# Antibody mutations against the FDX-ACB domain of a phenylalanine–tRNA ligase

The target was the FDX-ACB domain of mitochondrial phenylalanine–tRNA ligase from Dictyostelium discoideum. The binding site lay mostly on its β-strands and extended to a helix and a loop.

Target sequence: SKYPSCFKDVSFWLEDEENFHENKFYEFVRESCGDLVERVDLVDNFTNKKLNKTSHCYRIYYRSMDRNLTNEEIDILQFNLREKLENHLSVKLR

Starting antibody Fv, heavy (VH) and light (VL) chains: VH: EVQLVESGGVLVKPGGSLKLSCAASGFTFSDYAMSWVRQTPEKRLEWVATILPSGRATYYTDDVKGRFTVSRDNARNNLFLQMSHLRSEDTGIYYCSRLNDDGALEFWGRGTTLTVSS VL: DIQMTQSPTSLSVSVGETVTITCRISENLNTDVAWYQQKEGKSPQLLVYATDILADGVPSRFSGSGSGTQYSLKINSLQSEDFGNYYCQHAYEFRYTFGGGTKVEIK

Modelled complex:
Amino acid sequence: SKYPSCFKDVSFWLEDEENFHENKFYEFVRESCGDLVERVDLVDNFTNKKLNKTSHCYRIYYRSMDRNLTNEEIDILQFNLREKLENHLSVKLR
Amino acid sequence: EVQLVESGGVLVKPGGSLKLSCAASGFTFSDYAMSWVRQTPEKRLEWVATILPSGRATYYTDDVKGRFTVSRDNARNNLFLQMSHLRSEDTGIYYCSRLNDDGALEFWGRGTTLTVSS
Amino acid sequence: DIQMTQSPTSLSVSVGETVTITCRISENLNTDVAWYQQKEGKSPQLLVYATDILADGVPSRFSGSGSGTQYSLKINSLQSEDFGNYYCQHAYEFRYTFGGGTKVEIK
Repeated sequence: SKYPSCFKDVSFWLEDEENFHENKFYEFVRESCGDLVERVDLVDNFTNKKLNKTSHCYRIYYRSMDRNLTNEEIDILQFNLREKLENHLSVKLR
Repeated sequence: EVQLVESGGVLVKPGGSLKLSCAASGFTFSDYAMSWVRQTPEKRLEWVATILPSGRATYYTDDVKGRFTVSRDNARNNLFLQMSHLRSEDTGIYYCSRLNDDGALEFWGRGTTLTVSS
Repeated sequence: DIQMTQSPTSLSVSVGETVTITCRISENLNTDVAWYQQKEGKSPQLLVYATDILADGVPSRFSGSGSGTQYSLKINSLQSEDFGNYYCQHAYEFRYTFGGGTKVEIK
């Protein structure tokens, strides 16, 4: 694509660590944002063993093959993703 | 006991550069996200930067993007703020802070004072 | 950008009175608010996080509440050690915003 990408991060605690897998998050993002998602990277993963809590932070790169994406469009995509995320994947946004 | 001790604040001319440090002790430093927050002479609090536990993800308030870099040395329990192209508006007391699981600034250091003036 | 409007800017009150400080967030982002106390010459200290959870060691006379765009910190039966500055704080997508502060003075 000749159009630039941009990214937004999302971070959350895993509430069901045994059933969570990174592929479930990748699939959720593609279902929510479709062809506009170029890549999703896990950019932070840490576990607090005393509290038995694990946090993930993902970076979602958005790109269109046929136009520039505006900040408003990306903000809407990101907001809609975040609205559905906690219930869909059993996570707690941070 | 959690302790955060900032250092490096001095008087600097506009356009100058400076690196602030924060020494952490009393907790497992690498388990926590950390932030820099500054307090202006008018007593307003302004968030400056946040760095996640691994150090790979960093976030900045718009005013400082391209001028400030937050980093951490998890082996030595240090947090840093590298500042360049300093402006008078950067004057204030700089605090480092440890975030809790809900993103609140749970522990604060004593602060280090930066003055940017001709 | 998210704006936080904190009111009042100052209060002059007597020991034993009940005080309410409010913050309004310019957008409803379904997130939480934290509250901080700063005494003269000291660093800020966390009072409330996640809107209504007291930080460790904070007396029960403090309470937080709110949702949407409006949040409050309440001090029941204010004590002499409660004077100082109070700040609300909101976070969304790794951006943190503080209210302008409220100075609470003992009358």

Residues are numbered sequentially along each chain. All structures and effects on binding were computational calls from structure prediction, not measurements. Each round was compared with the parent sequence, the best design up to that point.

## Round 1: light Tyr92→Glu

Light Tyr92, in CDR-L3, rested against the target's helical Arg82. With glutamate there, predicted binding worsened sharply. The complex could not be modelled reliably, but the result suggested that an opposite charge was no substitute for a ring against this arginine.

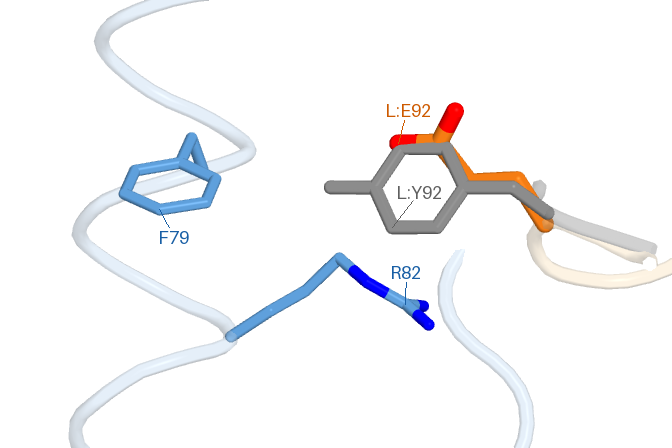
Light Tyr92→Glu near target Phe79 and Arg82, with the old side chain gray, the new one orange and target residues blue. Throughout, dashed lines are the polar contacts of just the one model drawn; the description keeps to bonds found in a majority of the models.

## Round 2: light Phe94→Met

Light Phe94, also in CDR-L3, lay over target Asp9 and Ser11. Introducing methionine gave looser predicted binding. Its placement was uncertain; a flexible chain may have covered this strand less well than a flat ring.

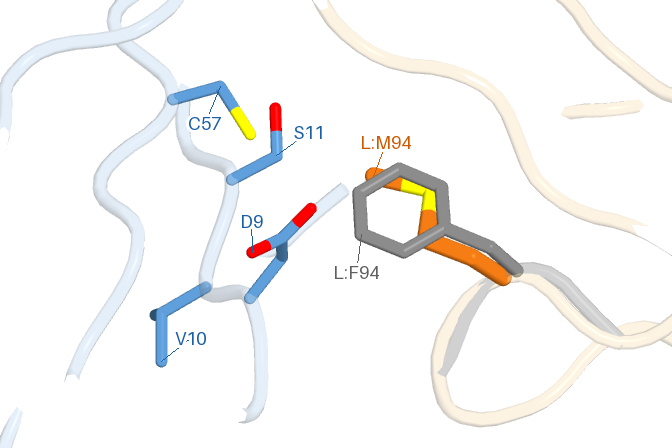
Light Phe94→Met near target Asp9, Ser11 and Cys57.

## Round 3: heavy Asp101→Tyr

Heavy Asp101, in CDR-H3, touched target Trp13, made a backbone hydrogen bond to it and formed a salt bridge with target Lys53. Once tyrosine was introduced, the antibody became a weaker binder in the prediction. No dependable pose emerged, though lost charge and added bulk were both plausible causes.

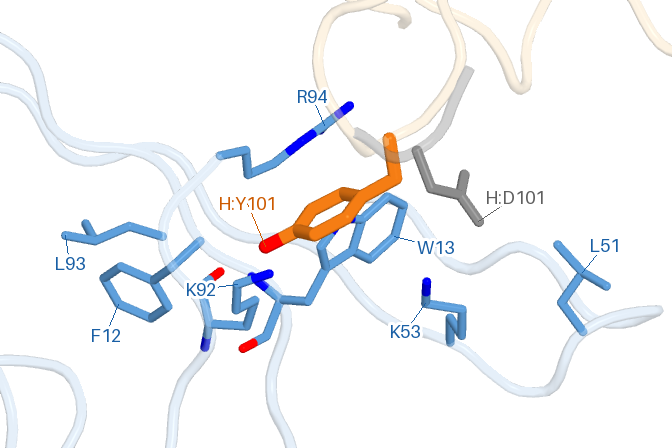
Heavy Asp101→Tyr, overlaid on the parent's pose, near target Trp13, Lys53 and Lys92.

## Round 4: light Tyr92→Leu

Leucine replaced the ring that leaned on target Arg82. Relative to the parent sequence, this seemed to disfavor the modelled complex. The geometry was unresolved, but hydrophobicity alone apparently did not reproduce tyrosine's contribution.

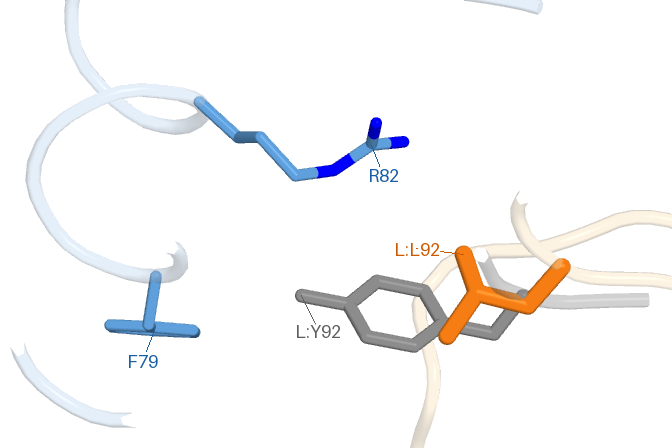
Light Tyr92→Leu near target Phe79 and Arg82.

## Round 5: heavy Tyr59→Arg + light Tyr92→Leu + light Phe94→Trp

Heavy Tyr59, in CDR-H2, touched and hydrogen-bonded to target Asp9, while the two light-chain rings met target Arg82, Asp9 and Ser11. Predicted binding worsened with all three replaced, and the pose was unreliable. Light Tyr92→Leu had already been unfavorable alone, so the other two mutations could not be judged.

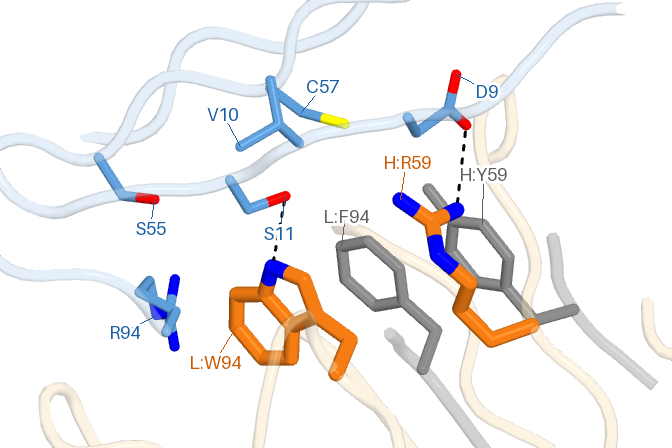
Light Phe94→Trp and heavy Tyr59→Arg near target Asp9, Ser11 and Cys57.

## Round 6: heavy Tyr59→Thr

This mutation kept a hydroxyl but removed the ring that reached target Asp9. The prediction was for looser binding. No trustworthy structure showed why, but threonine was probably too short to make the same hydrogen bond.

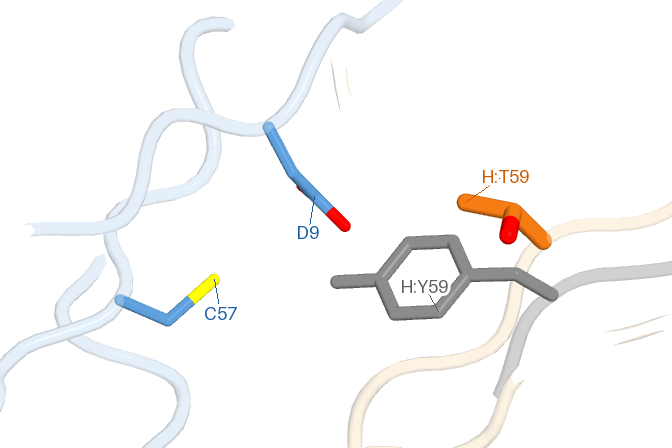
Heavy Tyr59→Thr near target Asp9 and Cys57.

## Round 7: heavy Tyr59→Ala

Alanine removed both the ring and the hydroxyl that met target Asp9. The antibody became a much weaker binder in the model. Although its pose was uncertain, the result fitted a need for both reach and hydrogen bonding here.

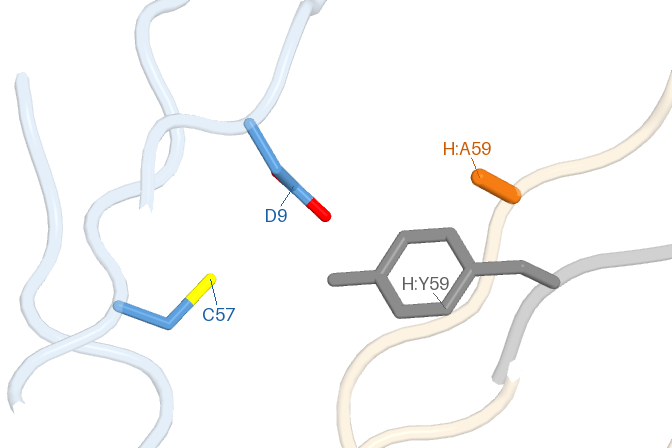
Heavy Tyr59→Ala near target Asp9 and Cys57.

## Round 8: heavy Pro53→Tyr

Heavy Pro53, in CDR-H2, contacted target Phe46. Tyrosine seemed to favor the predicted complex strongly, and this variant became the parent sequence.

The new ring touched target Asp44, Phe46 and Arg94 and hydrogen-bonded to that arginine, while light Phe94 gained contact with target Cys57. Tyrosine probably suited the spot because it offered an aromatic face to the phenylalanine and a polar tip to the arginine.

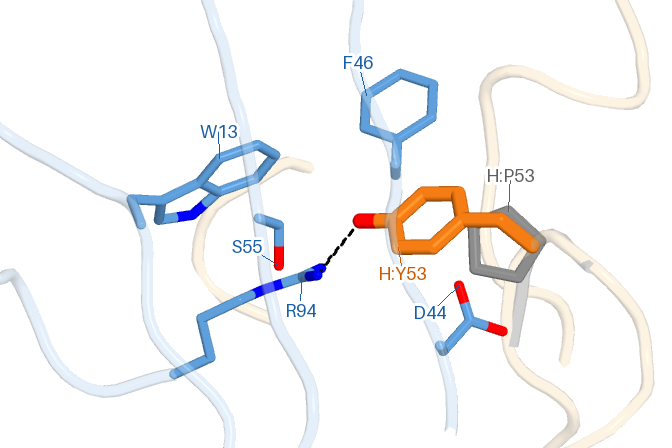
Heavy Pro53→Tyr near target Asp44, Phe46 and Arg94.

## Round 9: light Tyr92→Asn

In the new parent, light Tyr92 still lay against target Arg82. Computed binding worsened with asparagine. The smaller residue made no stable target contact, and neighboring light Glu93 lost its salt bridge to target Lys8, along with a like-charge approach to target Asp75. The ring may have helped position the loop.

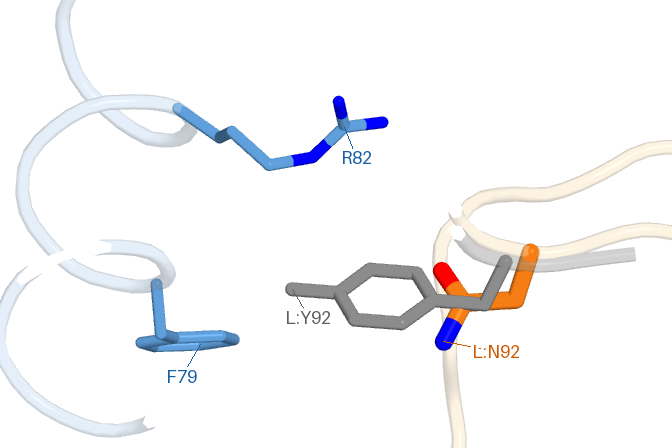
Light Tyr92→Asn near target Phe79 and Arg82.

## Round 10: heavy Tyr53→Pro + light Ile53→Asn + light Tyr96→Phe

Heavy Tyr53 spanned target Asp44, Phe46 and Arg94; light Ile53 (CDR-L2) and Tyr96 (CDR-L3) had no lasting target contacts. Introducing the three mutations gave far looser predicted binding.

Proline reached only target Phe46, and neither new light-chain residue engaged the target. Heavy Asp101 lost its backbone bond to target Trp13, and light Phe94 left target Asp9. Given round 8, the reversion to proline was the likeliest cause, though it was not isolated here.

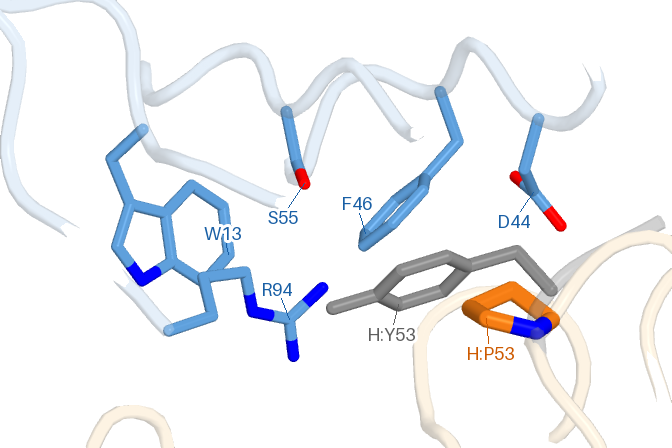
Heavy Tyr53→Pro near target Asp44, Phe46 and Arg94.

## Round 11: light Leu29→Tyr

Light Leu29, in CDR-L1, sat against target Phe79. With tyrosine, the antibody was predicted to be neither tighter nor weaker, and the parent was kept. The ring only grazed that phenylalanine, suggesting that this contact mattered little.

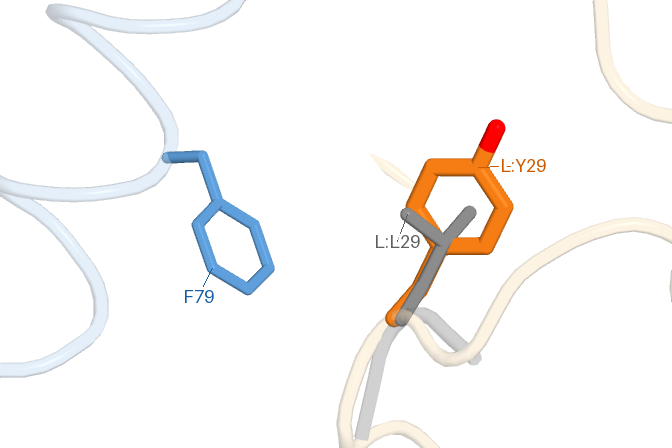
Light Leu29→Tyr near target Phe79.

## Round 12: heavy Arg56→Met

Heavy Arg56, in CDR-H2, only brushed target Val43 and Asp44. Methionine seemed to leave the modelled association essentially unaffected, so arginine stayed. Only a faint contact with target Val43 remained, and the positive charge had apparently contributed little.

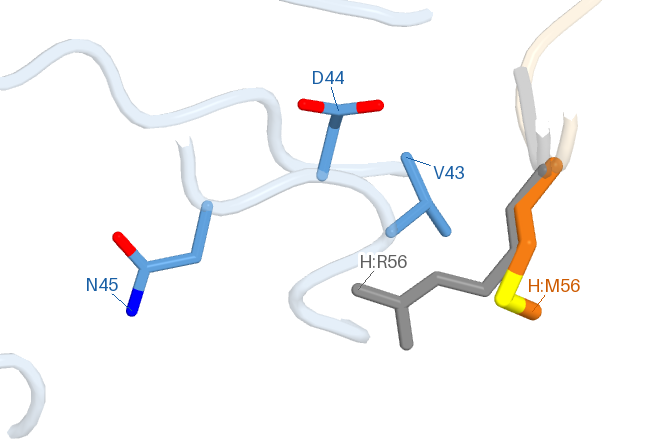
Heavy Arg56→Met near target Val43 and Asp44.

## Round 13: heavy Gly103→Asp + light Asp32→Glu + light Tyr92→Asn

Heavy Gly103 (CDR-H3) and light Asp32 (CDR-L1) had no persistent target contacts, while light Tyr92 met target Arg82. Predicted binding improved, and all three mutations were carried forward.

Heavy Asp103 formed a salt bridge with target Arg94. Light Glu32 made no steady contact, and light Asn92 just skimmed target Arg82. Light Glu93 switched its salt bridge from target Lys8 to Arg82 and moved away from target Asp75, while light Phe94 traded target Asp9 for Arg94.

The new charge pairs may have offset the missing ring, since light Tyr92→Asn had been unfavorable alone. No single mutation could be given the credit.

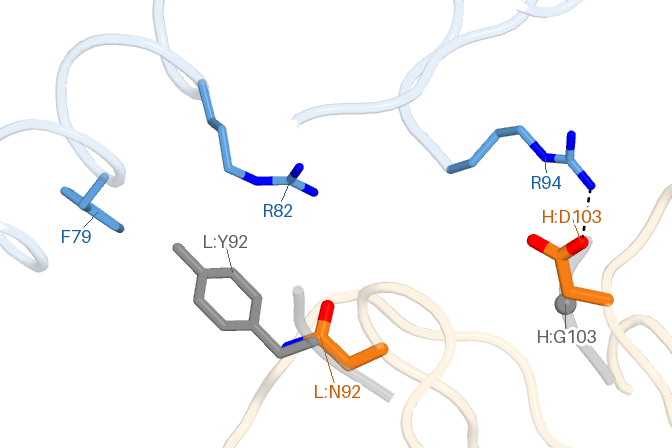
Light Tyr92→Asn and heavy Gly103→Asp near target Phe79, Arg82 and Arg94.

## Round 14: heavy Ser54→His

Heavy Ser54, in CDR-H2, hydrogen-bonded to target Asp44 through both backbone and side-chain contacts. Introducing histidine gave tighter predicted binding, and this variant became the parent sequence.

Histidine kept the backbone bond, lay against target Asp44 and Asn45, and hydrogen-bonded to the asparagine's backbone and side chain. Heavy Gly55 and Arg56 gained backbone bonds to target Asp44, and heavy Tyr53 shifted its packing from there to target Asn45. The larger polar ring probably helped seat the loop along this strand.

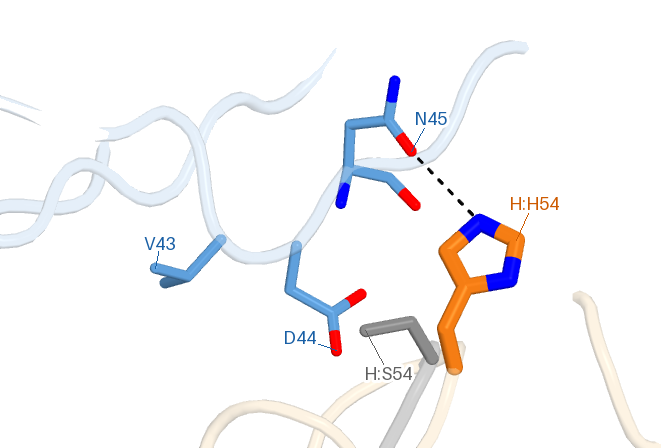
Heavy Ser54→His near target Val43, Asp44 and Asn45.

## Round 15: heavy Tyr53→Arg

Heavy Tyr53 now touched target Asn45 and Phe46, with hydrogen bonds to target Arg94 and, through the backbone, Asp44. Arginine made the antibody a far weaker binder in the prediction.

It formed a salt bridge with target Asp44 and still touched Phe46, but the pose shifted. Heavy Asp101 picked up target Phe46 and Asn48, while heavy His54 lost its hold on target Asp44 and heavy Asp31 left target Phe46. Like proline, arginine did not link to target Arg94, and its salt bridge apparently could not repay the disruption.

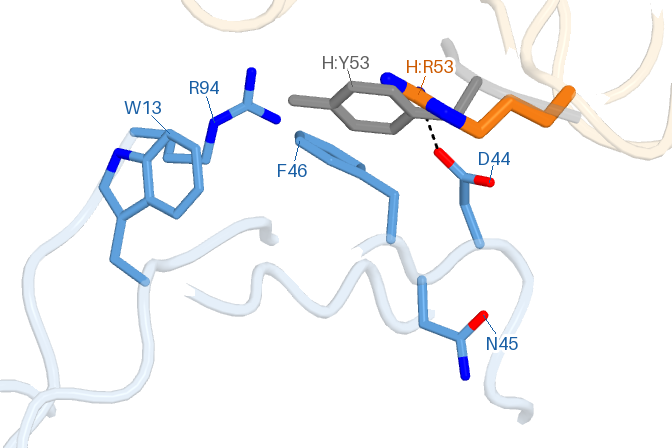
Heavy Tyr53→Arg near target Asp44, Asn45, Phe46 and Arg94.

## Round 16: heavy Asp103→Phe

Heavy Asp103 formed a salt bridge with target Arg94. Relative to the parent, phenylalanine seemed to disfavor the computed complex strongly.

The ring lay against that arginine, and heavy Asp101 gained a backbone bond to it. However, heavy Tyr53 and His54 lost some contacts along target Asp44 and Asn45. The position appeared to prefer a small acid, with bulk possibly unsettling CDR-H2.

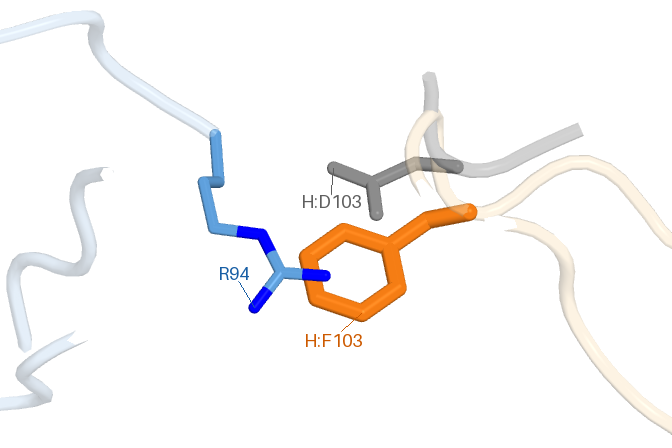
Heavy Asp103→Phe near target Arg94.

## Round 17: light Phe94→Gln

Light Phe94 lay against target Ser11 and Arg94. Predicted binding worsened with glutamine, which made only glancing contact with target Asp9 and Ser11. As with methionine, a flexible chain seemed a poor replacement for the ring.

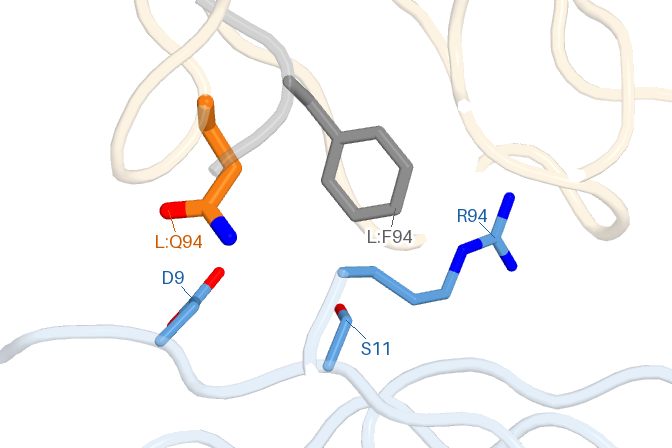
Light Phe94→Gln near target Asp9, Ser11 and Arg94.

## The resulting design

The best design came from round 14 and carried heavy Pro53→Tyr + heavy Ser54→His + heavy Gly103→Asp + light Asp32→Glu + light Tyr92→Asn. It was predicted to bind far better than the starting antibody, with a confidently modelled interface.

Final sequence: VH: EVQLVESGGVLVKPGGSLKLSCAASGFTFSDYAMSWVRQTPEKRLEWVATILYHGRATYYTDDVKGRFTVSRDNARNNLFLQMSHLRSEDTGIYYCSRLNDDDALEFWGRGTTLTVSS VL: DIQMTQSPTSLSVSVGETVTITCRISENLNTEVAWYQQKEGKSPQLLVYATDILADGVPSRFSGSGSGTQYSLKINSLQSEDFGNYYCQHANEFRYTFGGGTKVEIK

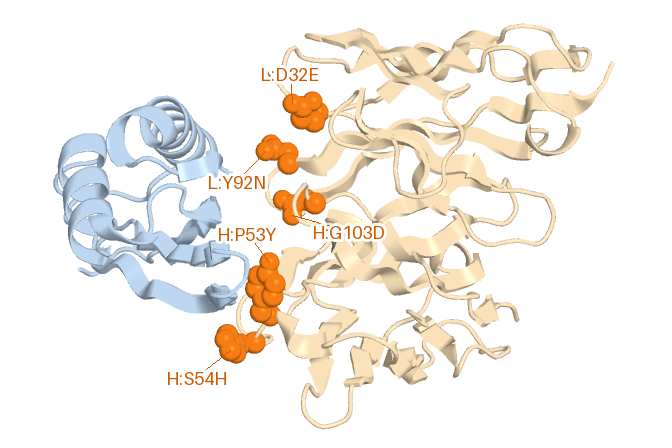
The final complex, with the target pale blue, the antibody pale orange and side chains that differ from the start as orange spheres.

## What this target wants from a binder

The predictions favored CDR-H2 lying along target Asp44, Asn45 and Phe46, secured by backbone hydrogen bonds. Heavy position 53 did best with tyrosine, which linked target Phe46 and Arg94, and heavy position 54 with histidine, which engaged target Asn45. They also favored keeping heavy Tyr59 at target Asp9 and light Phe94 over target Ser11.

Small acids were preferred in CDR-H3: heavy Asp101 beside target Trp13 and heavy Asp103 paired with target Arg94. Heavy Asp102 and light Glu93 made salt bridges to target Lys92 and Arg82, although neither was varied. Light position 29 and heavy position 56 each tolerated the one substitution tried.

The predictions argued against bulky aromatics at heavy 101 or 103, proline or arginine at heavy 53, short side chains at heavy 59 and flexible ones at light 94. Replacing light Tyr92 was unfavorable in every single mutation, and asparagine was accepted there only alongside other changes. A possible new salt bridge was not enough reason to give up a well-placed ring.